The target is a bacterial MORN repeat variant, possibly one domain of a larger protein: MTESTEPYRHHHKDGSLWVVGQLRAGQADGYWEWFRKDGTQLRSGHFSKGVQVGEWTTYDKAGKVYKVTTIKKAAVPSGNPLTGAGLPR

The starting binder is a helical minibinder of 90 residues: SPTRYQIRRLREFLARVEEEIRKRGGAARATARSRATAQAMVARLDTPDPKELERGMSELLEMIRSGEVSARDVREQLLVLIRRLEREAQ

The two are predicted to dock like this:
């Protein structure tokens, strides 16, 4: 009850949807999407407390993934060289 | 490399944003919506596409000049983005 999310939407000057997401405690939080004026998806990713986290994806105008950026956390203890899902051994 | 070009352009844009703060004297209102808008729009500048980068910077500058978003909030987010990109470029 004390923590709620609020929807966030913002539009290009021509009225088309530009960005959609949500706020928690007045900061960007959760899943966010951006669109070009022609309606194609431009970017998607997550915020936590106003900070980009995790994987952020950029799409080209054909809808194909153009780039994925992984925002890394602070230093991880050495001794685990795997980057992502564990591998069976 | 495209990332070094992106960093250079973002630093030039940062200088433009700082000029807007100087002109306005820090009168921008700090609201949750303005802060969220700055967070969202600066995150859009994290793109390898130079055309999308230029368009994003131009549109964001217009939003600053129209008062839709606080130049101070944009500056904060630009610094976060630039610092991260510089680490990645090392």
């Amino acid at each position: 009850m004390t923590e709620s999310t609020e929807p966030y939407r913002h539009h290009h000057k021509d009225g088309s949807l530009w960005v959609v997401g949500q706020l928690r405690a007045g900061q960007a939080d959760g899943y966010w999407e951006w669109f070009r004026k022609d309606g194609t998806q431009l970017r998607s990713g997550h915020f936590s407390k106003g900070v980009q986290v995790g994987e952020w994806t950029t799409y080209d105008k054909a809808g194909k993934v153009y780039k994925v950026t992984t925002i890394k956390k602070a230093a991880v203890p050495s001794g685990n060289p795997l980057t992502g899902a564990g591998l069976p051994r | 490399s495209p990332t070094r070009y992106q960093i250079r352009r973002l630093r030039e844009f940062l200088a433009r944003v700082e000029e807007e703060i100087r002109k306005r004297g820090g009168a921008a209102r700090a609201t949750a919506r303005s802060r969220a808008t700055a967070q969202a729009m600066v995150a859009r500048l994290d793109t390898p596409d130079p055309k999308e980068l230029e368009r994003g910077m131009s549109e964001l500058l217009e939003m600053i000049r129209s008062g839709e978003v606080s130049a101070r909030d944009v500056r904060e987010q630009l610094l976060v983005l630039i610092r991260r990109l510089e680490r990645e470029a090392q």

The site is a stretch of target strands and loops, with aromatic residues such as Y8, W18, W32 and W34 alongside basic ones such as K13, R36, K37 and R43. The binder meets it mainly with helix 2, helix 3 and the loop between them. All structures and outcomes here come from computed predictions, not measurements.

What happens when the starting binder takes E52S and E68S, replacing a helix 3 glutamate that lies against target L42 and a loop glutamate that hydrogen-bonds to target H10? Predicted binding is weaker, so the start remains the working design. The variant has no reliable placement on the target, and neither mutation can be singled out.

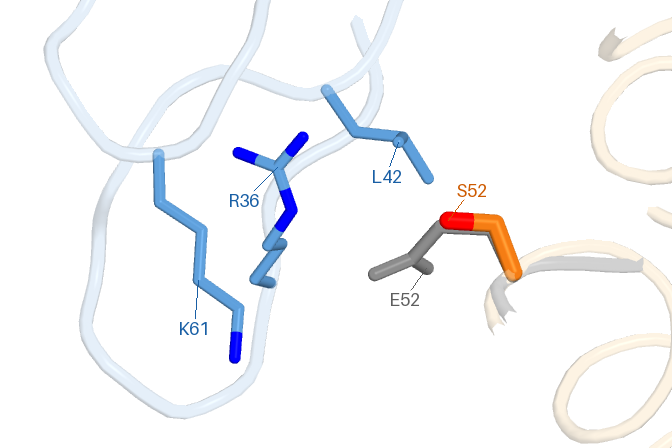
E52S is overlaid on the earlier pose near target R36, L42 and K61, with the old side chain gray, the new one orange and target residues blue. Throughout, dashed lines are the polar contacts of just the one model drawn; the text counts only contacts that most of the models share.

Binder A43, on helix 2, nestles against target W34, Q52 and W56. How does A43R fare? It is predicted to impair binding severely. No trustworthy complex emerges, perhaps because a long, charged side chain cannot fit where a methyl group sat.

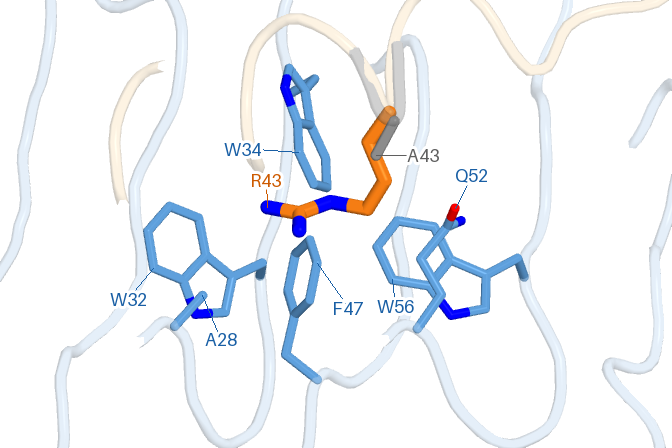
A43R is overlaid on the earlier pose among target W34, Q52 and W56.

What about M41V, which shortens a helix 2 side chain touching target W18, together with E68R, which reverses the charge beside target H10? Predicted binding is much weaker. The binder's position becomes uncertain, and either mutation could be responsible.

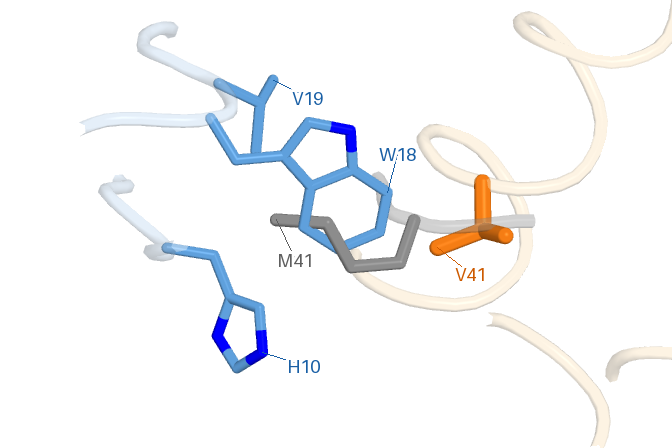
M41V is shown with target H10, W18 and V19.

Binder A40, on helix 2, rests on target W32 and W34, and its backbone hydrogen-bonds to the latter. In the binder's loop, P48 meets target Y66 and K67. What follows from A40S with P48N? The pair is predicted to impair binding, leaving no dependable pose. Both put polar groups into packing contacts, though this trial cannot separate their effects.

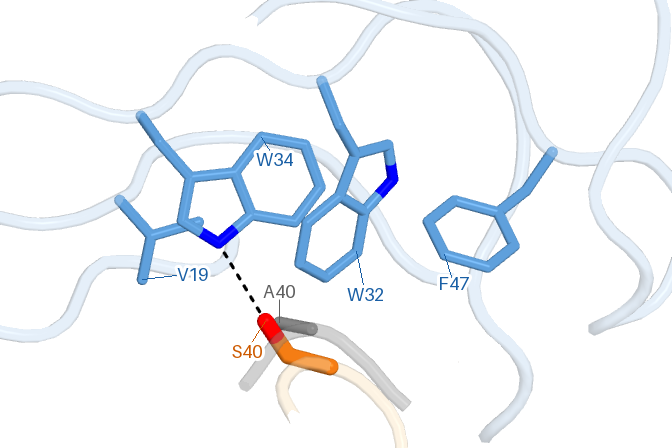
A40S appears with target V19, W32, W34 and F47.

Target H10 touches binder M63 on helix 3 and hydrogen-bonds to binder E68. What do M63L and E68D do? Predicted binding is about the same, and the working design stays. Binder L63 lies against target W18 instead, while binder D68 has no lasting contact, suggesting that the hydrogen bond is dispensable.

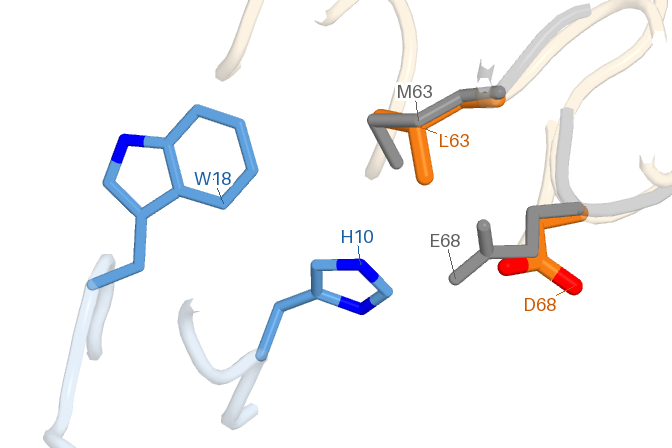
M63L and E68D are shown near target H10 and W18, with the old binder overlaid on the new pose.

Binder E59, on helix 3, only grazes target W18 and K37. Does E59R make a difference? Yes, predicted binding is weaker. There is no convincing pose to inspect, but a positive charge near target K37 may be unwelcome.

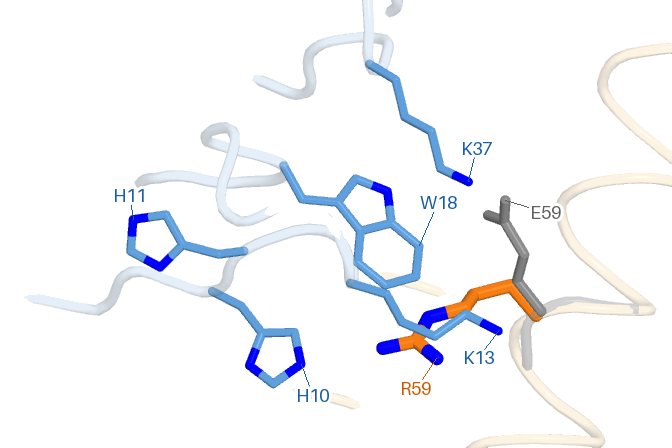
E59R is overlaid on the earlier pose near target K13, W18 and K37.

On helix 2, binder A32 touches target G26, while binder A40 sits on target W32 and W34. What comes of enlarging both, with A32I and A40K? Predicted binding is far weaker, and the binder cannot be placed with confidence. Crowding at either position is a plausible cause.

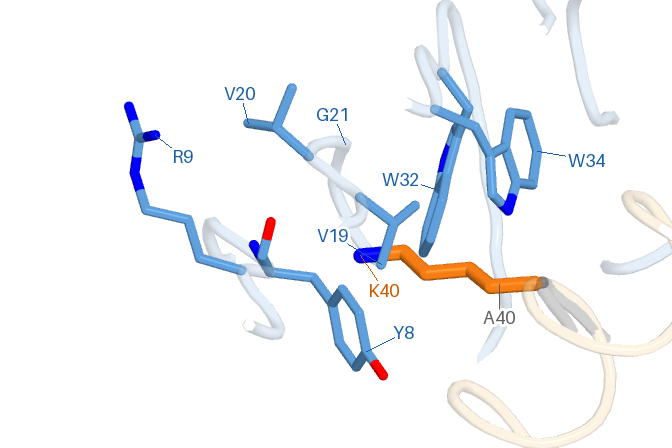
A40K is overlaid on the earlier pose among target Y8, V19, W32 and W34.

What if E52K alone reverses the charge of the glutamate beside target L42? This is predicted to impair binding greatly. No reliable pose results, though repulsion from nearby target R36 and K61 is a reasonable guess.

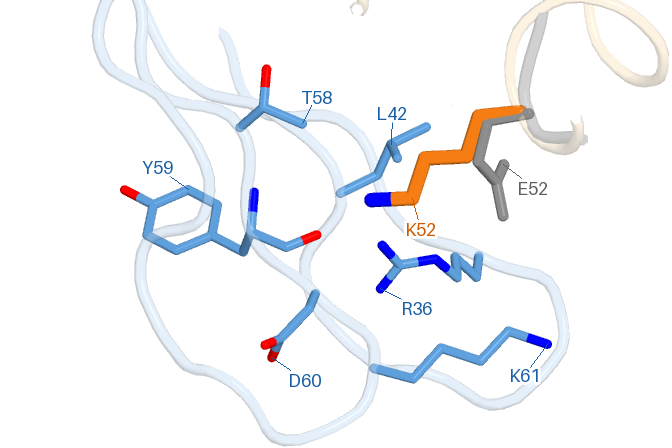
E52K is overlaid on the earlier pose beside target R36, L42 and K61.

Binder Q39, on helix 2, hydrogen-bonds to the backbone of target A28 and touches target A28, F47 and G50. How does Q39F do alongside P48M, at the loop contact with target Y66 and K67? Predicted binding is weaker, with the arrangement left uncertain. Losing either glutamine's hydrogen bond or proline's rigidity could account for it.

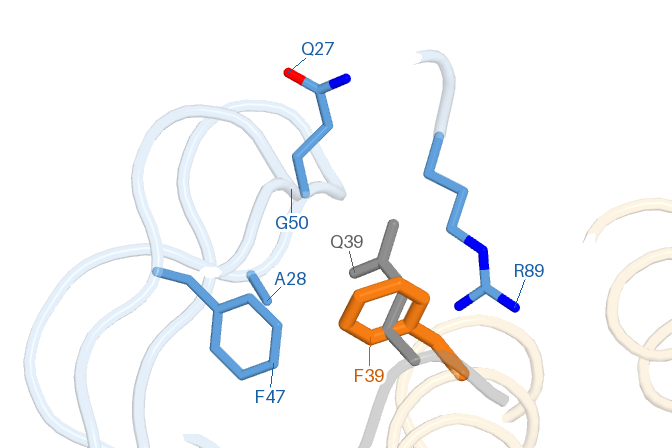
Q39F is shown with target A28, F47 and G50.

Binder R44, on helix 2, lies across target W18, W34 and L42. What does the shorter, neutral side chain of R44Q bring? Predicted binding is essentially unchanged, and the mutation is not kept. The glutamine touches both tryptophans and hydrogen-bonds to target W18, while binder A43 loses contact with target W34. Arginine's charge appears unnecessary here.

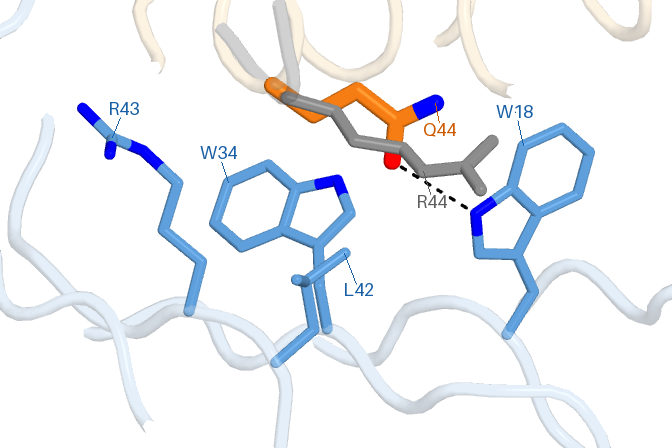
R44Q is shown with target W18, W34, L42 and R43.

What does A40S do on its own, adding a hydroxyl where alanine meets target W32 and W34? Predicted binding is much weaker, and no credible complex forms. This spot probably tolerates little extra size or polarity. Why the loss is milder when P48N accompanies it remains unexplained.

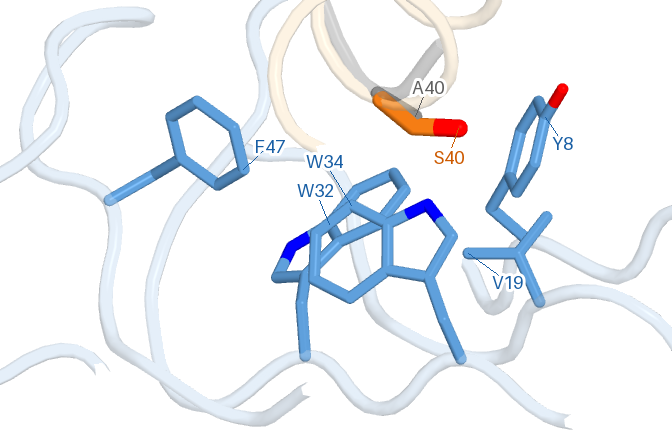
A40S is overlaid on the earlier pose among target Y8, W32, W34 and F47.

Suppose R44A trims the arginine lying on target W18, W34 and L42 to a methyl group. What then? Predicted binding is far stronger, and this becomes the working design. The alanine still touches both tryptophans, and the pose shifts. Binder R33 gains a salt bridge to target E6 and binder Q39 a hydrogen bond to the backbone of target G50, while binder A36 leaves target Y8. Since glutamine removes the charge without benefit, small size probably matters, letting the helix settle differently.

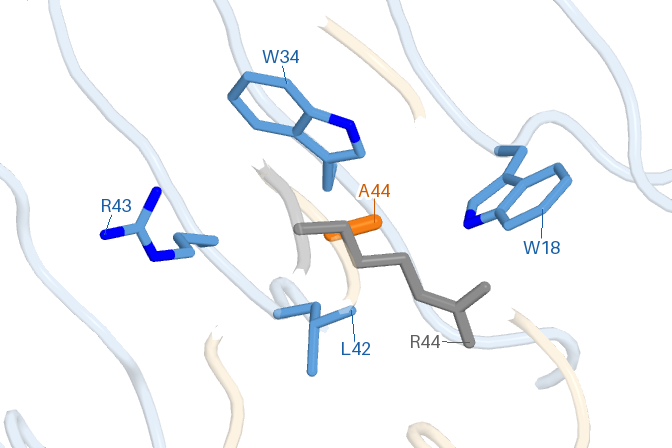
R44A is shown with target W18, W34, L42 and R43.

In this working design, R84 on helix 4 touches target I71 and sits near the like charge of target R43. How does R84Y compare? It is predicted to impair binding and is dropped. The tyrosine only brushes target K67, T69, A85 and L87. Binder A44 loses target W18, and binder D46 loses its backbone hydrogen bond to target R43, so the lost contacts may outweigh any relief of repulsion.

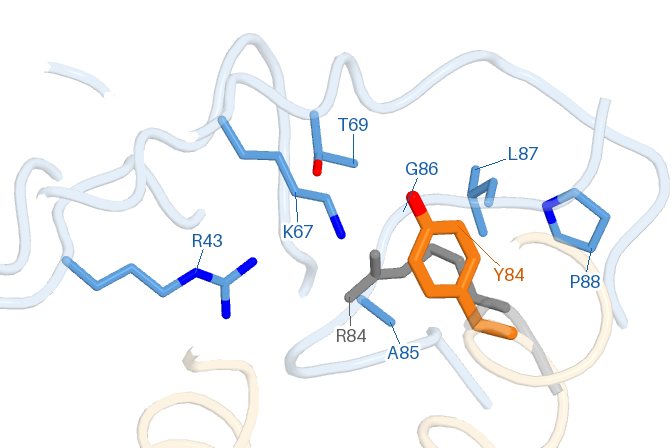
R84Y appears with target R43, K67, T69, A85 and L87.

Binder E52 now rests against target R36 and L42, while binder S66, also on helix 3, has no steady partner. What do E52D and S66A do together? They are predicted to improve binding, and both join the working design. The aspartate keeps both contacts and adds a salt bridge to target R36; the alanine makes no lasting contact. Binder E59 gains a hydrogen bond to target H12, binder M63 reaches target W18 as binder A44 leaves it, and binder R55 parts from the like-charged target K37. Better charge pairing is a likely reason, although a contribution from S66A cannot be excluded.

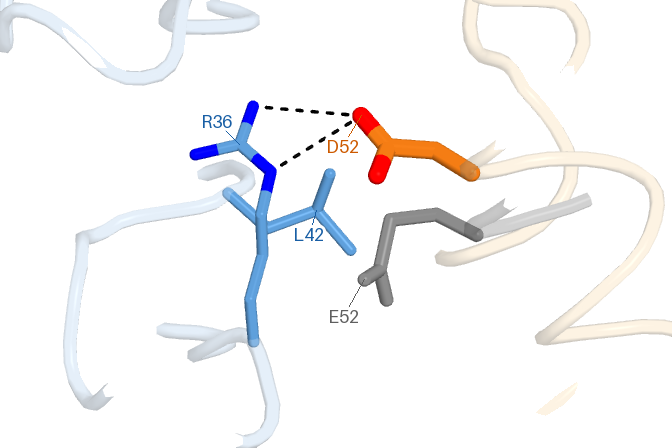
E52D is shown with target R36 and L42.

What happens when D52H replaces the aspartate that touches target L42 and pairs with target R36? Predicted binding is far weaker, so the aspartate stays. Histidine touches target R36 without a salt bridge, binder R55 returns to target K37, and binder M63 loses target W18. Taken with the lysine and serine variants, this suggests that the position needs a negative charge.

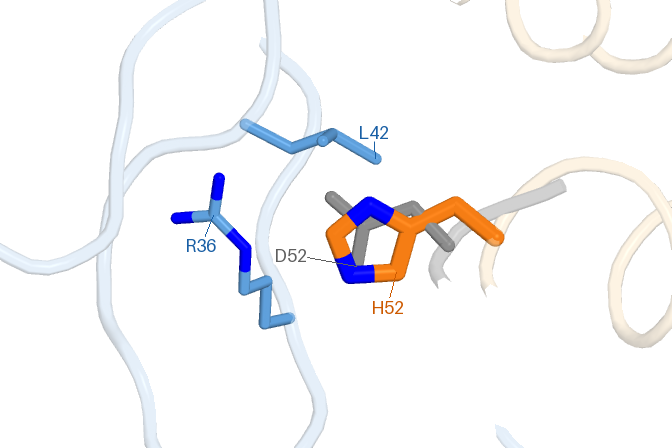
D52H is shown with target R36 and L42.

Binder Q39 now touches target F47 and hydrogen-bonds to the backbone of target G50, while binder E68 hardly reaches target H10. Where do Q39K and E68R lead? They lead to weaker predicted binding, and neither is kept. The lysine retains the hydrogen bond but rests on target G50 instead of F47, the arginine only skims target H10, and binder E88 gains a salt bridge to target K67. The lost aromatic contact may matter, but neither mutation is isolated.

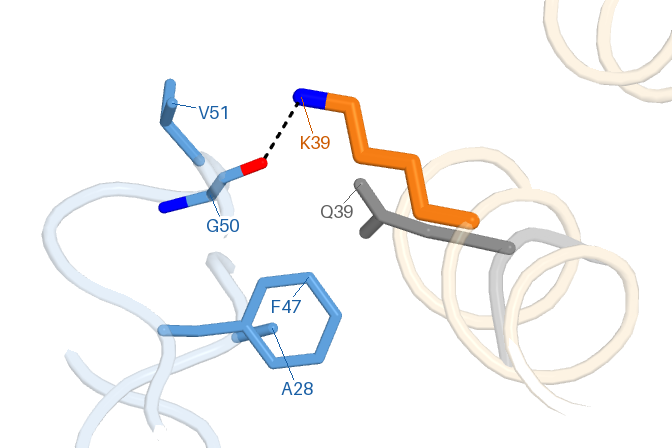
Q39K appears with target A28, F47, G50 and V51.

In the binder's loop, D46 holds target R43 through packing, a backbone hydrogen bond and a salt bridge. What is the effect of D46Q? It is predicted to impair binding. The glutamine keeps the packing and backbone bond and hydrogen-bonds to target R43 and Q52. Binder R84 also bonds to target Q52, while binder Q39 loses target F47. The new hydrogen bonds apparently do not make up for the salt bridge.

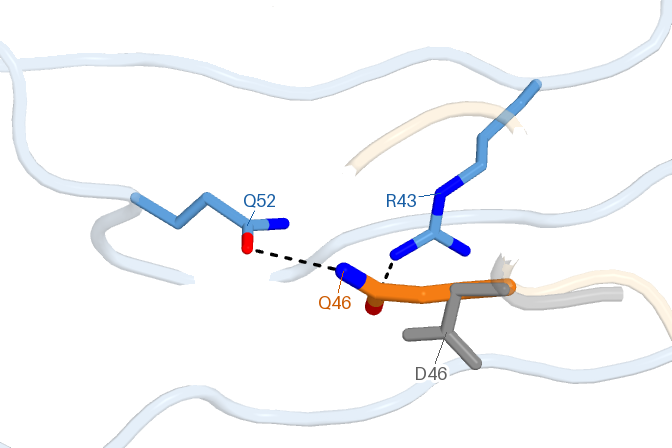
D46Q is shown with target R43 and Q52.

The best design overall carries R44A, E52D and S66A, and its predicted binding is far stronger than that of the start, with a confidently modelled interface.

Its sequence is: SPTRYQIRRLREFLARVEEEIRKRGGAARATARSRATAQAMVAALDTPDPKDLERGMSELLEMIRAGEVSARDVREQLLVLIRRLEREAQ

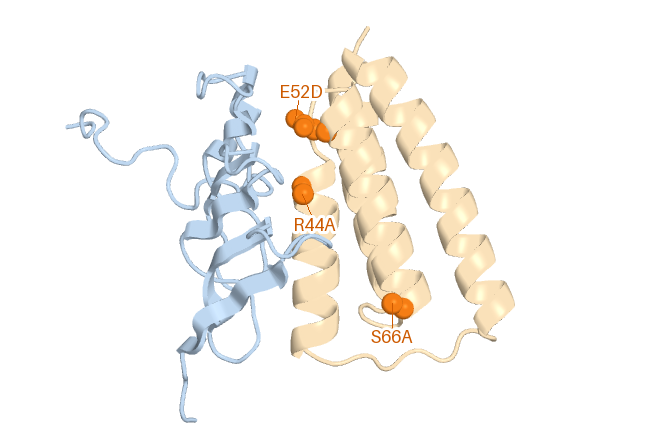
The final complex shows the target in pale blue and the binder in pale orange, with the side chains changed by R44A, E52D and S66A as orange spheres.

For this target, the predictions favor a helix that presents small side chains to the tryptophans around target W34. Alanine is the preferred residue among those tried at binder positions 40, 43 and 44. Around them, binder M41 and M63 cover target H10 and W18, binder Q39 meets target F47 and G50, and binder P48 lies against target Y66, although none of these binder residues is tested alone.

The predictions also favor acidic side chains facing the target's basic and histidine residues: aspartate at binder 46 for target R43, aspartate at binder 52 for target R36, and glutamate at binder 59 near target H12. In the binder, they argue against serine at 40, arginine at 43, tyrosine in place of R84, and removing or reversing the negative charge at 46, 52 or 59.